# Changing a minibinder against TsaE

The target is the tRNA threonylcarbamoyladenosine biosynthesis protein TsaE, from the Bacteroidota/Chlorobiota group: MEKREKGKGKPKKDVETRRAASSRWEKLFPTETTSPGETRALGERIAAHLTAGDLVALYGDLGAGKTQLAKGIGRGLGVPERDVRSPTFTLVHEHAEGGRLPLYHIDAYRLGDPDELRELGYERYFYGEGVCVVEWPGRIEALLPETAIRLRLSHQGRDKRRIERVEAEGMDG

The starting binder has 65 residues: RNPENQRYLVVTTYKGGRVRMKFYKVGGDPKRPTEVDFPADSDDLIRAYLRANPRFASVLEEMNR

Computed backbone of the complex, before any changes:
């Protein structure tokens, strides 16, 4: 049955899987958007590539579009856009059932100590059955999975935003 | 800057519109949050619950936006 597999000294399946995954993200980022609607549309495209246990960490200043991107991700998972609001004072919104995957939306802006999130049993959000979106991840950087999809959003003037993939040590919130 | 404003909340929204809220006190027992369930279309009840407890004034304002 594996006659068509191209076994050349390394597993073909692993190489093609890593290349395909890298290609999807490389084609999406960096990108520029010129309206909240375009930022939400990018979020929907991101959601199409997400699977259970994925975490998207959103870095950027106030008004850089983090919540708009989160709304788009939620919409792509089947969560109504209006139900997705930044949970700055709430901390965690769980959007269970009904969509393709559960959505866990966390805003770490007001966390004083990452130990507070440990006490809540954060692992179900980061490694569980859904997709996790974290705004203001700087204070909980040490808790994030190595596989986290880290995106920085920045103002580019007017309604323009730039969204790009980044590494952990380059971001502070 | 009220220490009581450091409390946090986990909100679960289900597809049918049911809402469960778990209230955690900072420095309290994380295994014993206060849990409250609200049926679908309970926004007014949720607001009344939050308003009755001044500790969650910021959460109420967040919900009202």
């Amino acid at each position: 049955m594996e006659k068509r597999e191209k076994g050349k000294g390394k597993p073909k399946k692993d190489v093609e899987t890593r290349r395909a995954a890298s290609s999807r993200w490389e084609k999406l980022f960096p990108t520029e958007t010129t309206s909240p609607g375009e930022t939400r549309a990018l979020g929907e495209r991101i959601a199409a590539h997400l699977t259970a246990g994925d975490l998207v960490a959103l870095y950027g200043d106030l008004g850089a579009g983090k919540t708009q991107l989160a709304k788009g991700i939620g919409r792509g998972l089947g969560v109504p856009e209006r139900d997705v609001r930044s949970p700055t004072f709430t901390l965690v919104h769980e959007h269970a059932e009904g969509g393709r995957l559960p959505l866990y939306h966390i805003d770490a802006y007001r966390l004083g100590d990452p130990d507070e999130l440990r006490e809540l049993g954060y692992e179900r959000y980061f490694y569980g059955e859904g997709v996790c979106v974290v705004e203001w991840p700087g204070r909980i950087e040490a808790l994030l999975p190595e596989t986290a999809i880290r995106l920085r959003l920045s103002h580019q003037g007017r309604d323009k935003r730039r969204i790009e993939r980044v590494e952990a040590e380059g971001m502070d919130g | 800057r009220n220490p009581e404003n450091q409390r946090y909340l986990v909100v679960t929204t289900y597809k049918g519109g049911r809402v469960r809220m778990k209230f955690y006190k900072v420095g309290g027992d994380p295994k014993r949050p206060t849990e409250v369930d609200f049926p679908a279309d309970s926004d007014d009840l949720i607001r009344a619950y939050l308003r009755a407890n001044p500790r969650f004034a910021s959460v109420l304002e967040e919900m009202n936006r």

The site is an exposed strand of the target, around V92 to H95, with a loop carrying F89, T90 and L91 on one side and a helix carrying E119 and L120 nearby. The binder pairs its first strand with this edge through backbone hydrogen bonds, while its second helix rests on F89. Throughout, residues numbered up to 65 are the binder's, and higher numbers are the target's.

All structures and outcomes here come from computation, and no affinity has been measured. Each mutant is built on, and compared with, the best design so far, called the parent sequence.

## 1. P30->Y/D43->E

Binder P30 sits in a loop against target E119, while D43, in the first helix, has no lasting contact. With both changes, the complex is predicted to be more stable, and this becomes the parent sequence.

Y30 lies against E116, E119 and L120 and hydrogen-bonds to E116, whereas E43 only grazes R85. The pose shifts, and binder Y8 leaves L120 for L111, G112 and E116. The tyrosine's longer reach is a plausible explanation, though this pair does not isolate it.

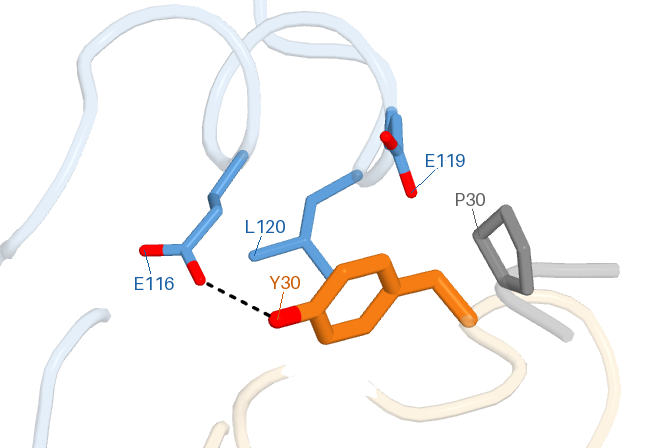
P30->Y beside target E116, E119 and L120, with the old side chain gray, the new one orange and target residues blue. These views use one predicted model apiece and draw its polar contacts as dashes; a bond that most other predictions lack is treated as absent in the text.

## 2. Y8->R/L9->K

In the first strand, Y8 touches target L91, L111 and E116, with hydrogen bonds to E116 and the G112 backbone. L9 contacts F89 and T90 and pairs with the backbone of L91 and V92. Predicted affinity stays about the same, so the parent sequence is kept.

The binder repositions. R8 has no stable partner, but K9 lies along L91, E116 and L120 and forms a salt bridge with E119, while R7 forms one with E116. Positive charges meeting this acidic helix may offset the lost tyrosine.

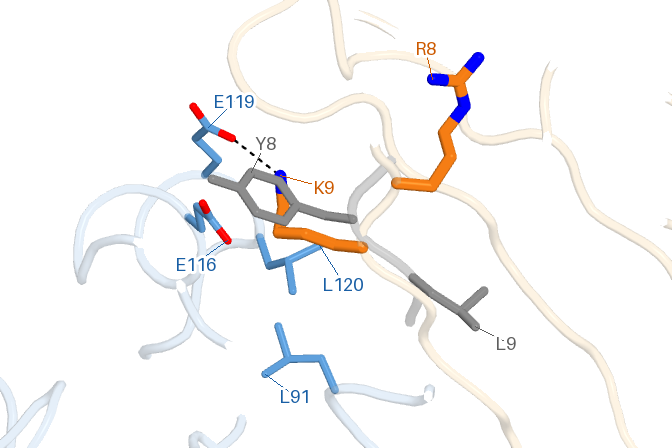
Y8->R/L9->K with target L91, E116, E119 and L120, the old binder laid onto the new pose.

## 3. D41->E

Binder D41, in a loop, only brushes target R82. The computed effect of lengthening it is neutral for binding, and the change is dropped. E41 finds no consistent partner, so there seems little at stake for either acid in this pose.

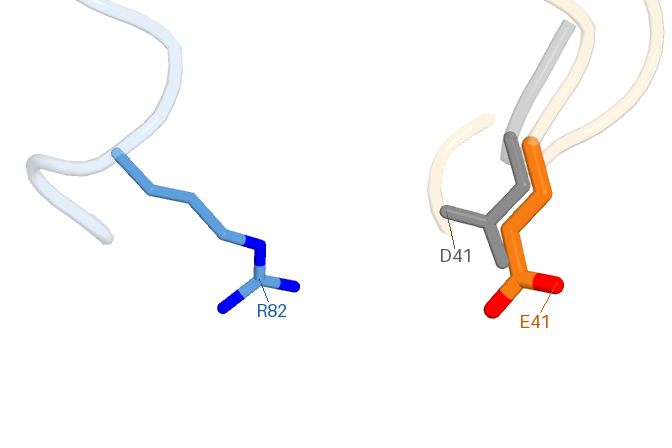
D41->E near target R82.

## 4. Y8->Q/Y24->R

Y8 reaches target L91, L111, G112 and E116, and Y24, in the second strand, covers L120. If the binder takes both changes, the complex is expected to be far less stable, and the parent sequence stands.

No reliable pose emerges, so there are no new contacts to read. Removing both rings from beside the target's leucines may cost too much nonpolar packing, but neither change can be blamed alone.

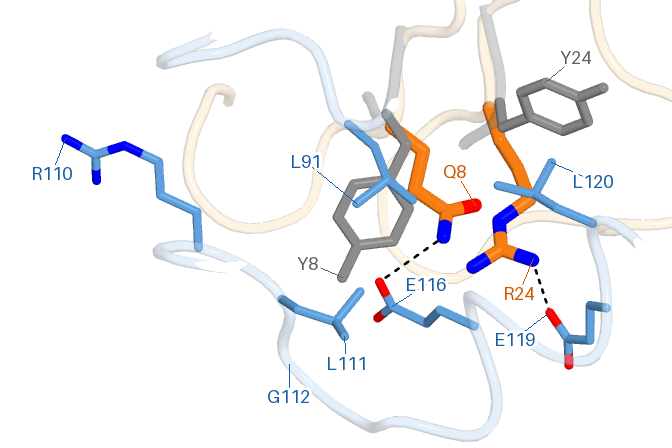
Y8->Q/Y24->R with target L91, L111, G112, E116 and L120.

## 5. Y8->E/L9->A/V11->S

Along with Y8, this changes two residues that pair with the target strand: L9, against F89 and T90, and V11, against T90 and H93. Predicted affinity falls sharply, and the mutant is discarded.

Again the model cannot place the binder with confidence. Alanine and serine offer less surface and favor a strand less than the residues they replace, and E8 could be repelled by target E116. Any of these might contribute.

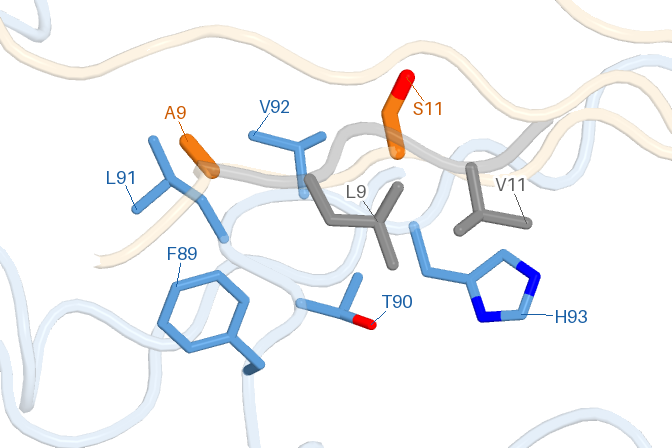
L9->A and V11->S with target F89 through H93, the mutant laid onto the earlier design's pose.

## 6. Y30->N

Y30 spans target E116, E119 and L120 and hydrogen-bonds to E116. Asparagine here is predicted to be unfavorable for binding, so tyrosine stays.

N30 hardly reaches E119, and Y8 falls back onto L120, losing L111 and its hydrogen bonds to G112 and E116. This single change isolates position 30: a short polar side chain apparently cannot cover the helix as the ring does.

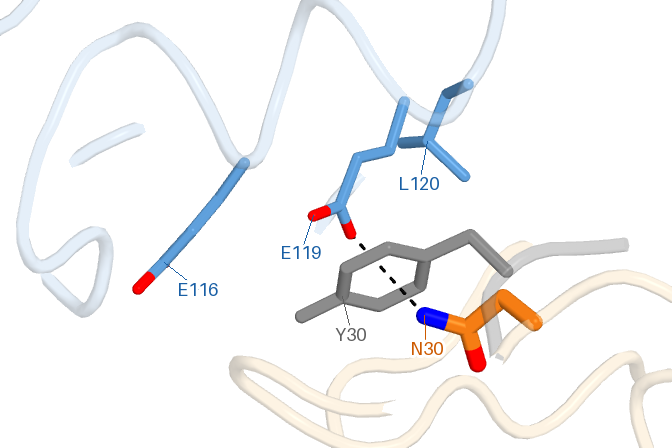
Y30->N beside target E116, E119 and L120.

## 7. E62->A

In the second helix, E62 rests on target F89 and forms a salt bridge with R110. With alanine there, the modelled complex is about as stable as before, and the parent sequence is unchanged.

A62 still touches F89. The salt bridge seems to add little, as is common for charge pairs exposed to water.

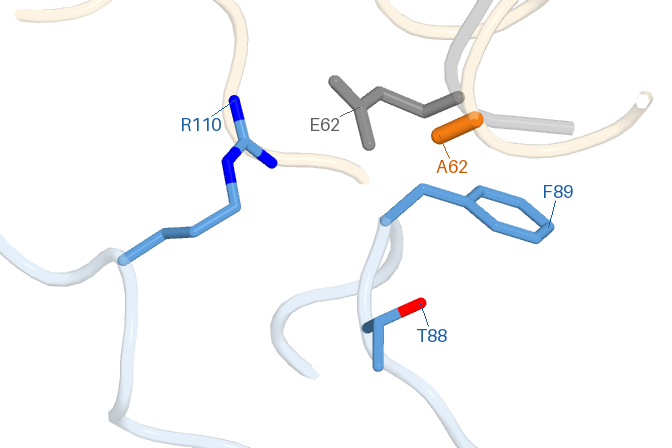
E62->A with target T88, F89 and R110.

## 8. Q6->E/Y8->F/V59->L

Q6 is a loop residue without a regular partner, Y8 hydrogen-bonds to target G112 and E116, and V59 lies on F89. Predicted affinity goes down, and none of the changes is kept.

E6 stays free and L59 stays on F89. F8 touches L91, E116 and L120 but lacks the hydroxyl for hydrogen bonding, and Y30 also loses its bond to E116. Those polar losses are a likely cause, though the other changes may contribute.

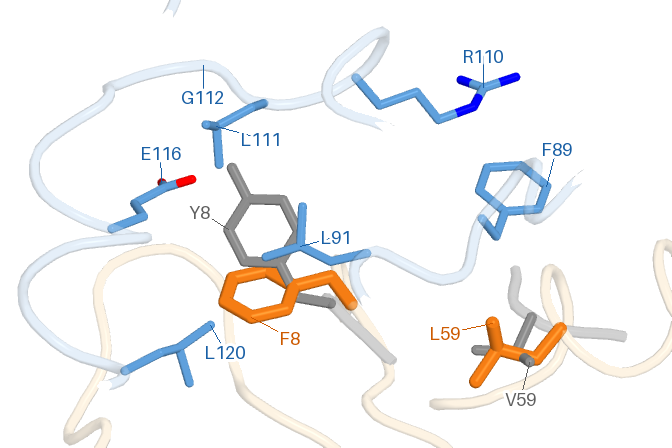
Y8->F and V59->L with target F89, L91, G112, E116 and L120.

## 9. Y8->I/E62->R

Y8 sits among target L91, L111, G112 and E116, while E62 meets F89 and R110. The predicted effect is unfavorable for binding, leaving the parent sequence in place.

I8 contacts L91, E116 and L120 without hydrogen bonds, and Y30 comes away from E116. R62 keeps F89 but now lies against R110, a like charge. Both a looser hold on E116 and repulsion could be involved.

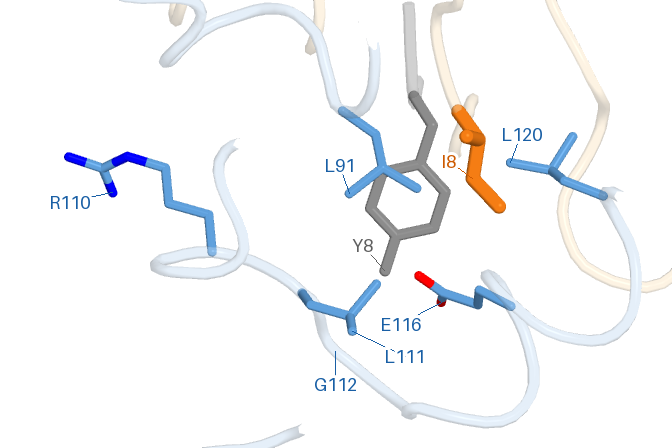
Y8->I with target L91, L111, G112, E116 and L120.

## 10. Y8->F/V10->I/T13->V

Besides Y8, this changes V10, which touches target V92 and E94, and T13, which hydrogen-bonds to H93 and pairs with the backbone of E94 and A96. The resulting complex is predicted to be much less stable and is set aside.

F8 touches only L91 and L120, and I10 adds L120. V13 contacts H95 and keeps the E94 pairing, but loses the bonds to H93 and A96. Extra nonpolar contact does not appear to repay the hydrogen bonds lost at both ends of the strand.

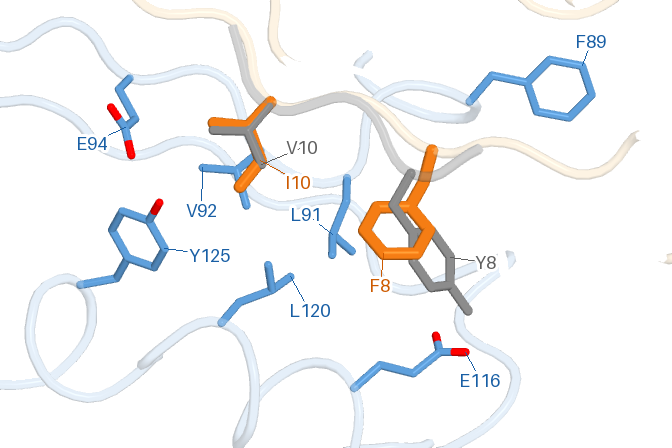
Y8->F and V10->I with target L91, V92, E94, E116 and L120.

## 11. N5->L/V11->T/K15->E

N5 sits in a loop with no persistent contact. V11 touches target T90 and H93 and pairs with V92 and E94, while K15 lies against E97 with a backbone hydrogen bond. Predicted affinity goes up, making this the parent sequence.

The strand appears to slip by a residue. V10 now pairs with L91, T11 rests on V92, L9 moves onto L91, and R7 forms a salt bridge with E116, as Y8 gives up L91, L111 and G112. L5 touches nothing consistently, and E15 sits by the like-charged E97. The gain probably comes from the new alignment, but no single change can be credited.

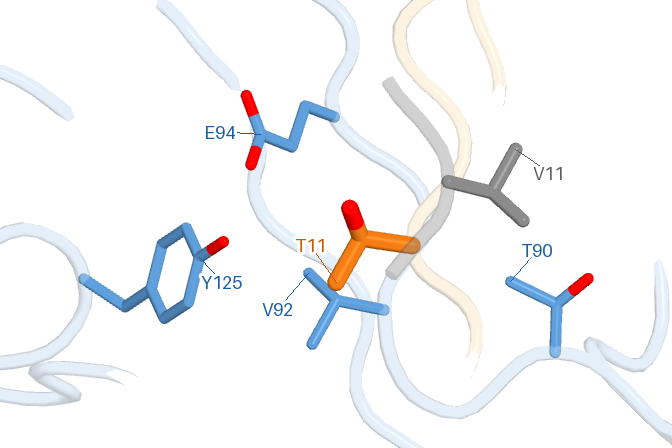
V11->T with target T90, V92, E94 and Y125, the old binder laid onto the new pose.

## 12. D41->Y

In the present pose, binder D41 forms a salt bridge with target R85. Tyrosine is computed to be favorable for binding and is carried into the parent sequence.

Y41 lies against R85, while V10 gains F89, T12 gains H93, and E15 eases away from E97. An aromatic ring can cover an arginine's flat guanidinium group and aliphatic stem, which may be worth more than an exposed charge pair.

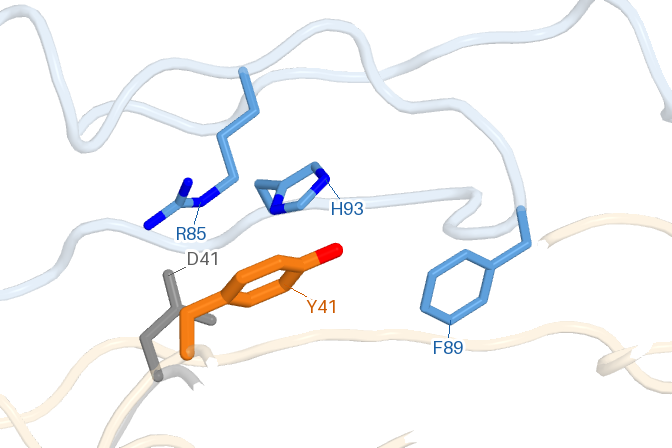
D41->Y with target R85, F89 and H93.

## 13. T11->V/E15->K/Y30->P

These changes restore starting residues where T11 touches target V92, E15 skims E97, and Y30 covers E119 and L120. The complex is expected to be far less stable, so the parent sequence is retained.

The strand slides back, with V11 pairing with V92 and E94 and K15 bonding to E97 through the backbone. R7 loses E116, L9 leaves L91 and E116, and P30 scarcely meets E119. Losing the newer alignment and the ring on the helix together probably explains the drop.

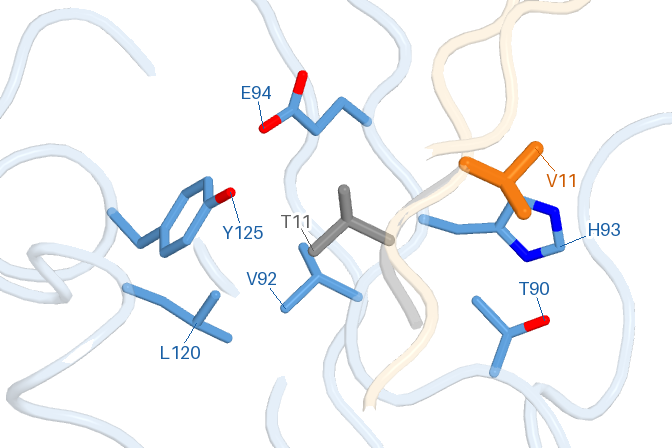
T11->V with target T90, V92, H93, E94 and L120.

## 14. L9->V

Binder L9 now lies against target L91 and E116. Predicted affinity is essentially unchanged, and leucine stays.

V9 keeps both partners. T11 picks up L120, while V10 loses F89 and E62 loses its packing on R110. A smaller hydrophobic side chain seems sufficient here.

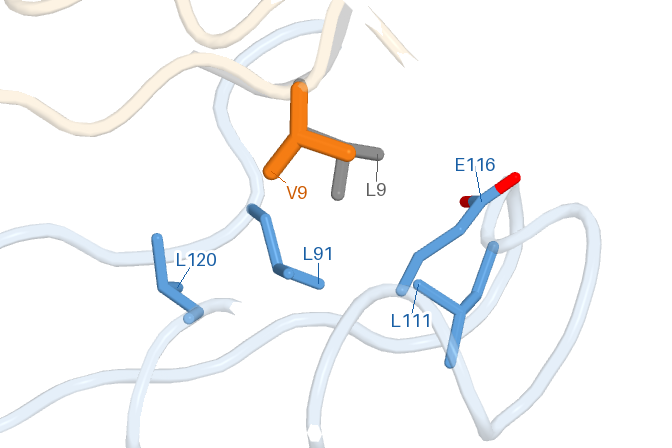
L9->V with target L91, L111, E116 and L120.

## 15. Y24->L

Y24 reaches target L120 from the second strand. Leucine is predicted to be neutral for binding and is not adopted.

L24 still touches L120, as T11 now does too. This suggests that the position supplies nonpolar surface, with no special need for a ring or hydroxyl.

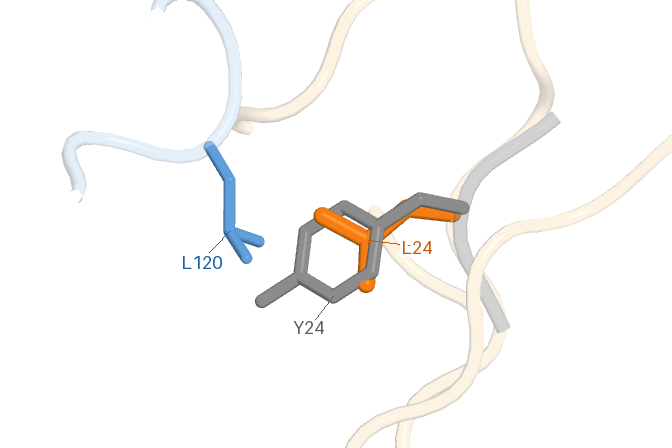
Y24->L beside target L120.

## 16. I46->V

I46, in the first helix, touches target F89. With valine, the modelled complex is about as stable as before, and the parent sequence carries on.

V46 still reaches F89. Elsewhere, binder V26 gains E116 and R7 loses its hydrogen bond to the R110 backbone. The missing methyl group appears to matter little.

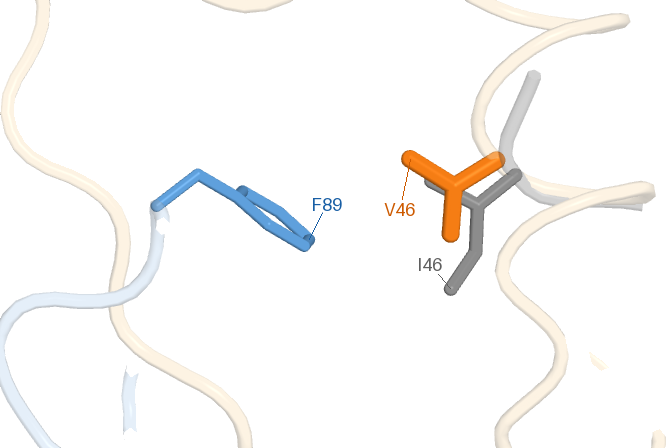
I46->V beside target F89.

## 17. M21->E

M21, in the second strand, also contacts target F89. Predicted affinity stays about level, and methionine is kept.

E21 makes no lasting contact with the target. The other binder side chains around F89 may be enough to cover it without this one.

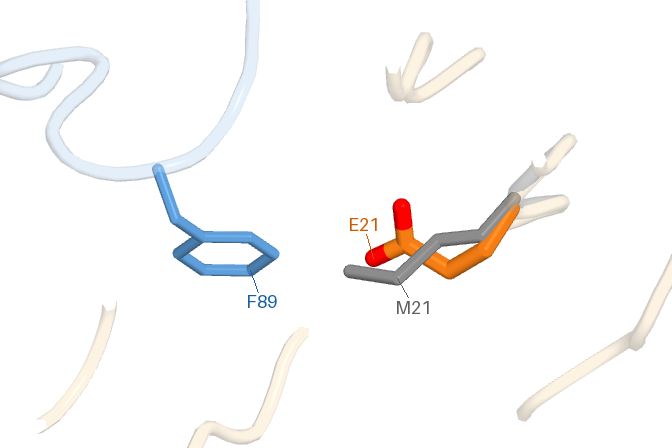
M21->E beside target F89.

## What this target wants

The best design is mutant 12, carrying N5->L/V11->T/K15->E/P30->Y/D41->Y/D43->E. It has a confidently modelled interface and is predicted to bind far better than the start.

Its sequence is: RNPELQRYLVTTTYEGGRVRMKFYKVGGDYKRPTEVDFPAYSEDLIRAYLRANPRFASVLEEMNR

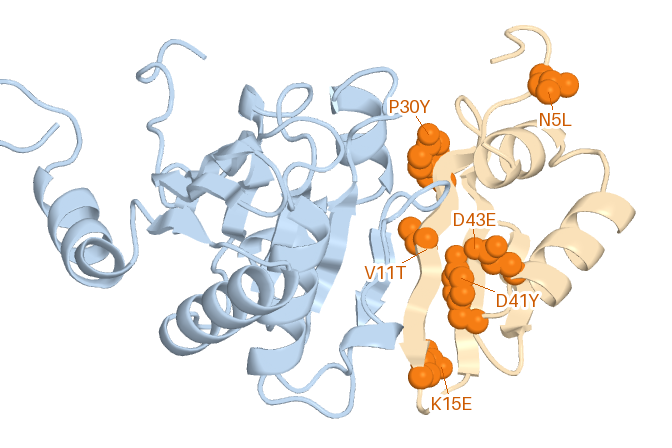
The whole final complex, with the target pale blue, the binder pale orange and side chains that differ from the start as orange spheres.

The predictions favor a binder built around strand pairing, with V10, T12 and Y14 hydrogen-bonded to the target backbone at L91, V92 and E94. Side chains reinforce this: T12 bonds to T90, T13 to E94, and Y14 to R85 and H93. T11 accompanies the preferred alignment, though it was never tested alone.

On either side, they favor tyrosines: Y30 over target E119 and L120, and Y41 against R85. These have the clearest support from single changes. Positive R7 complements target E116, while positions 9 and 24 supply nonpolar contact with L91 and L120 and tolerate smaller hydrophobic residues. Target F89 is surrounded by V10, M21, I46, V59, E62 and M63, and individual changes at 21, 46 and, in the earlier pose, 62 make little predicted difference.

The predictions argue against a short side chain at 30, against stripping bulk from several interface positions at once, and against trading hydrogen bonds for nonpolar contact along the paired strand. Salt bridges at 41 and 62 appear dispensable. Above all, a side chain's value depends on the strand's alignment: Y8 is well connected in the earlier pose but has no steady target contact in the final one.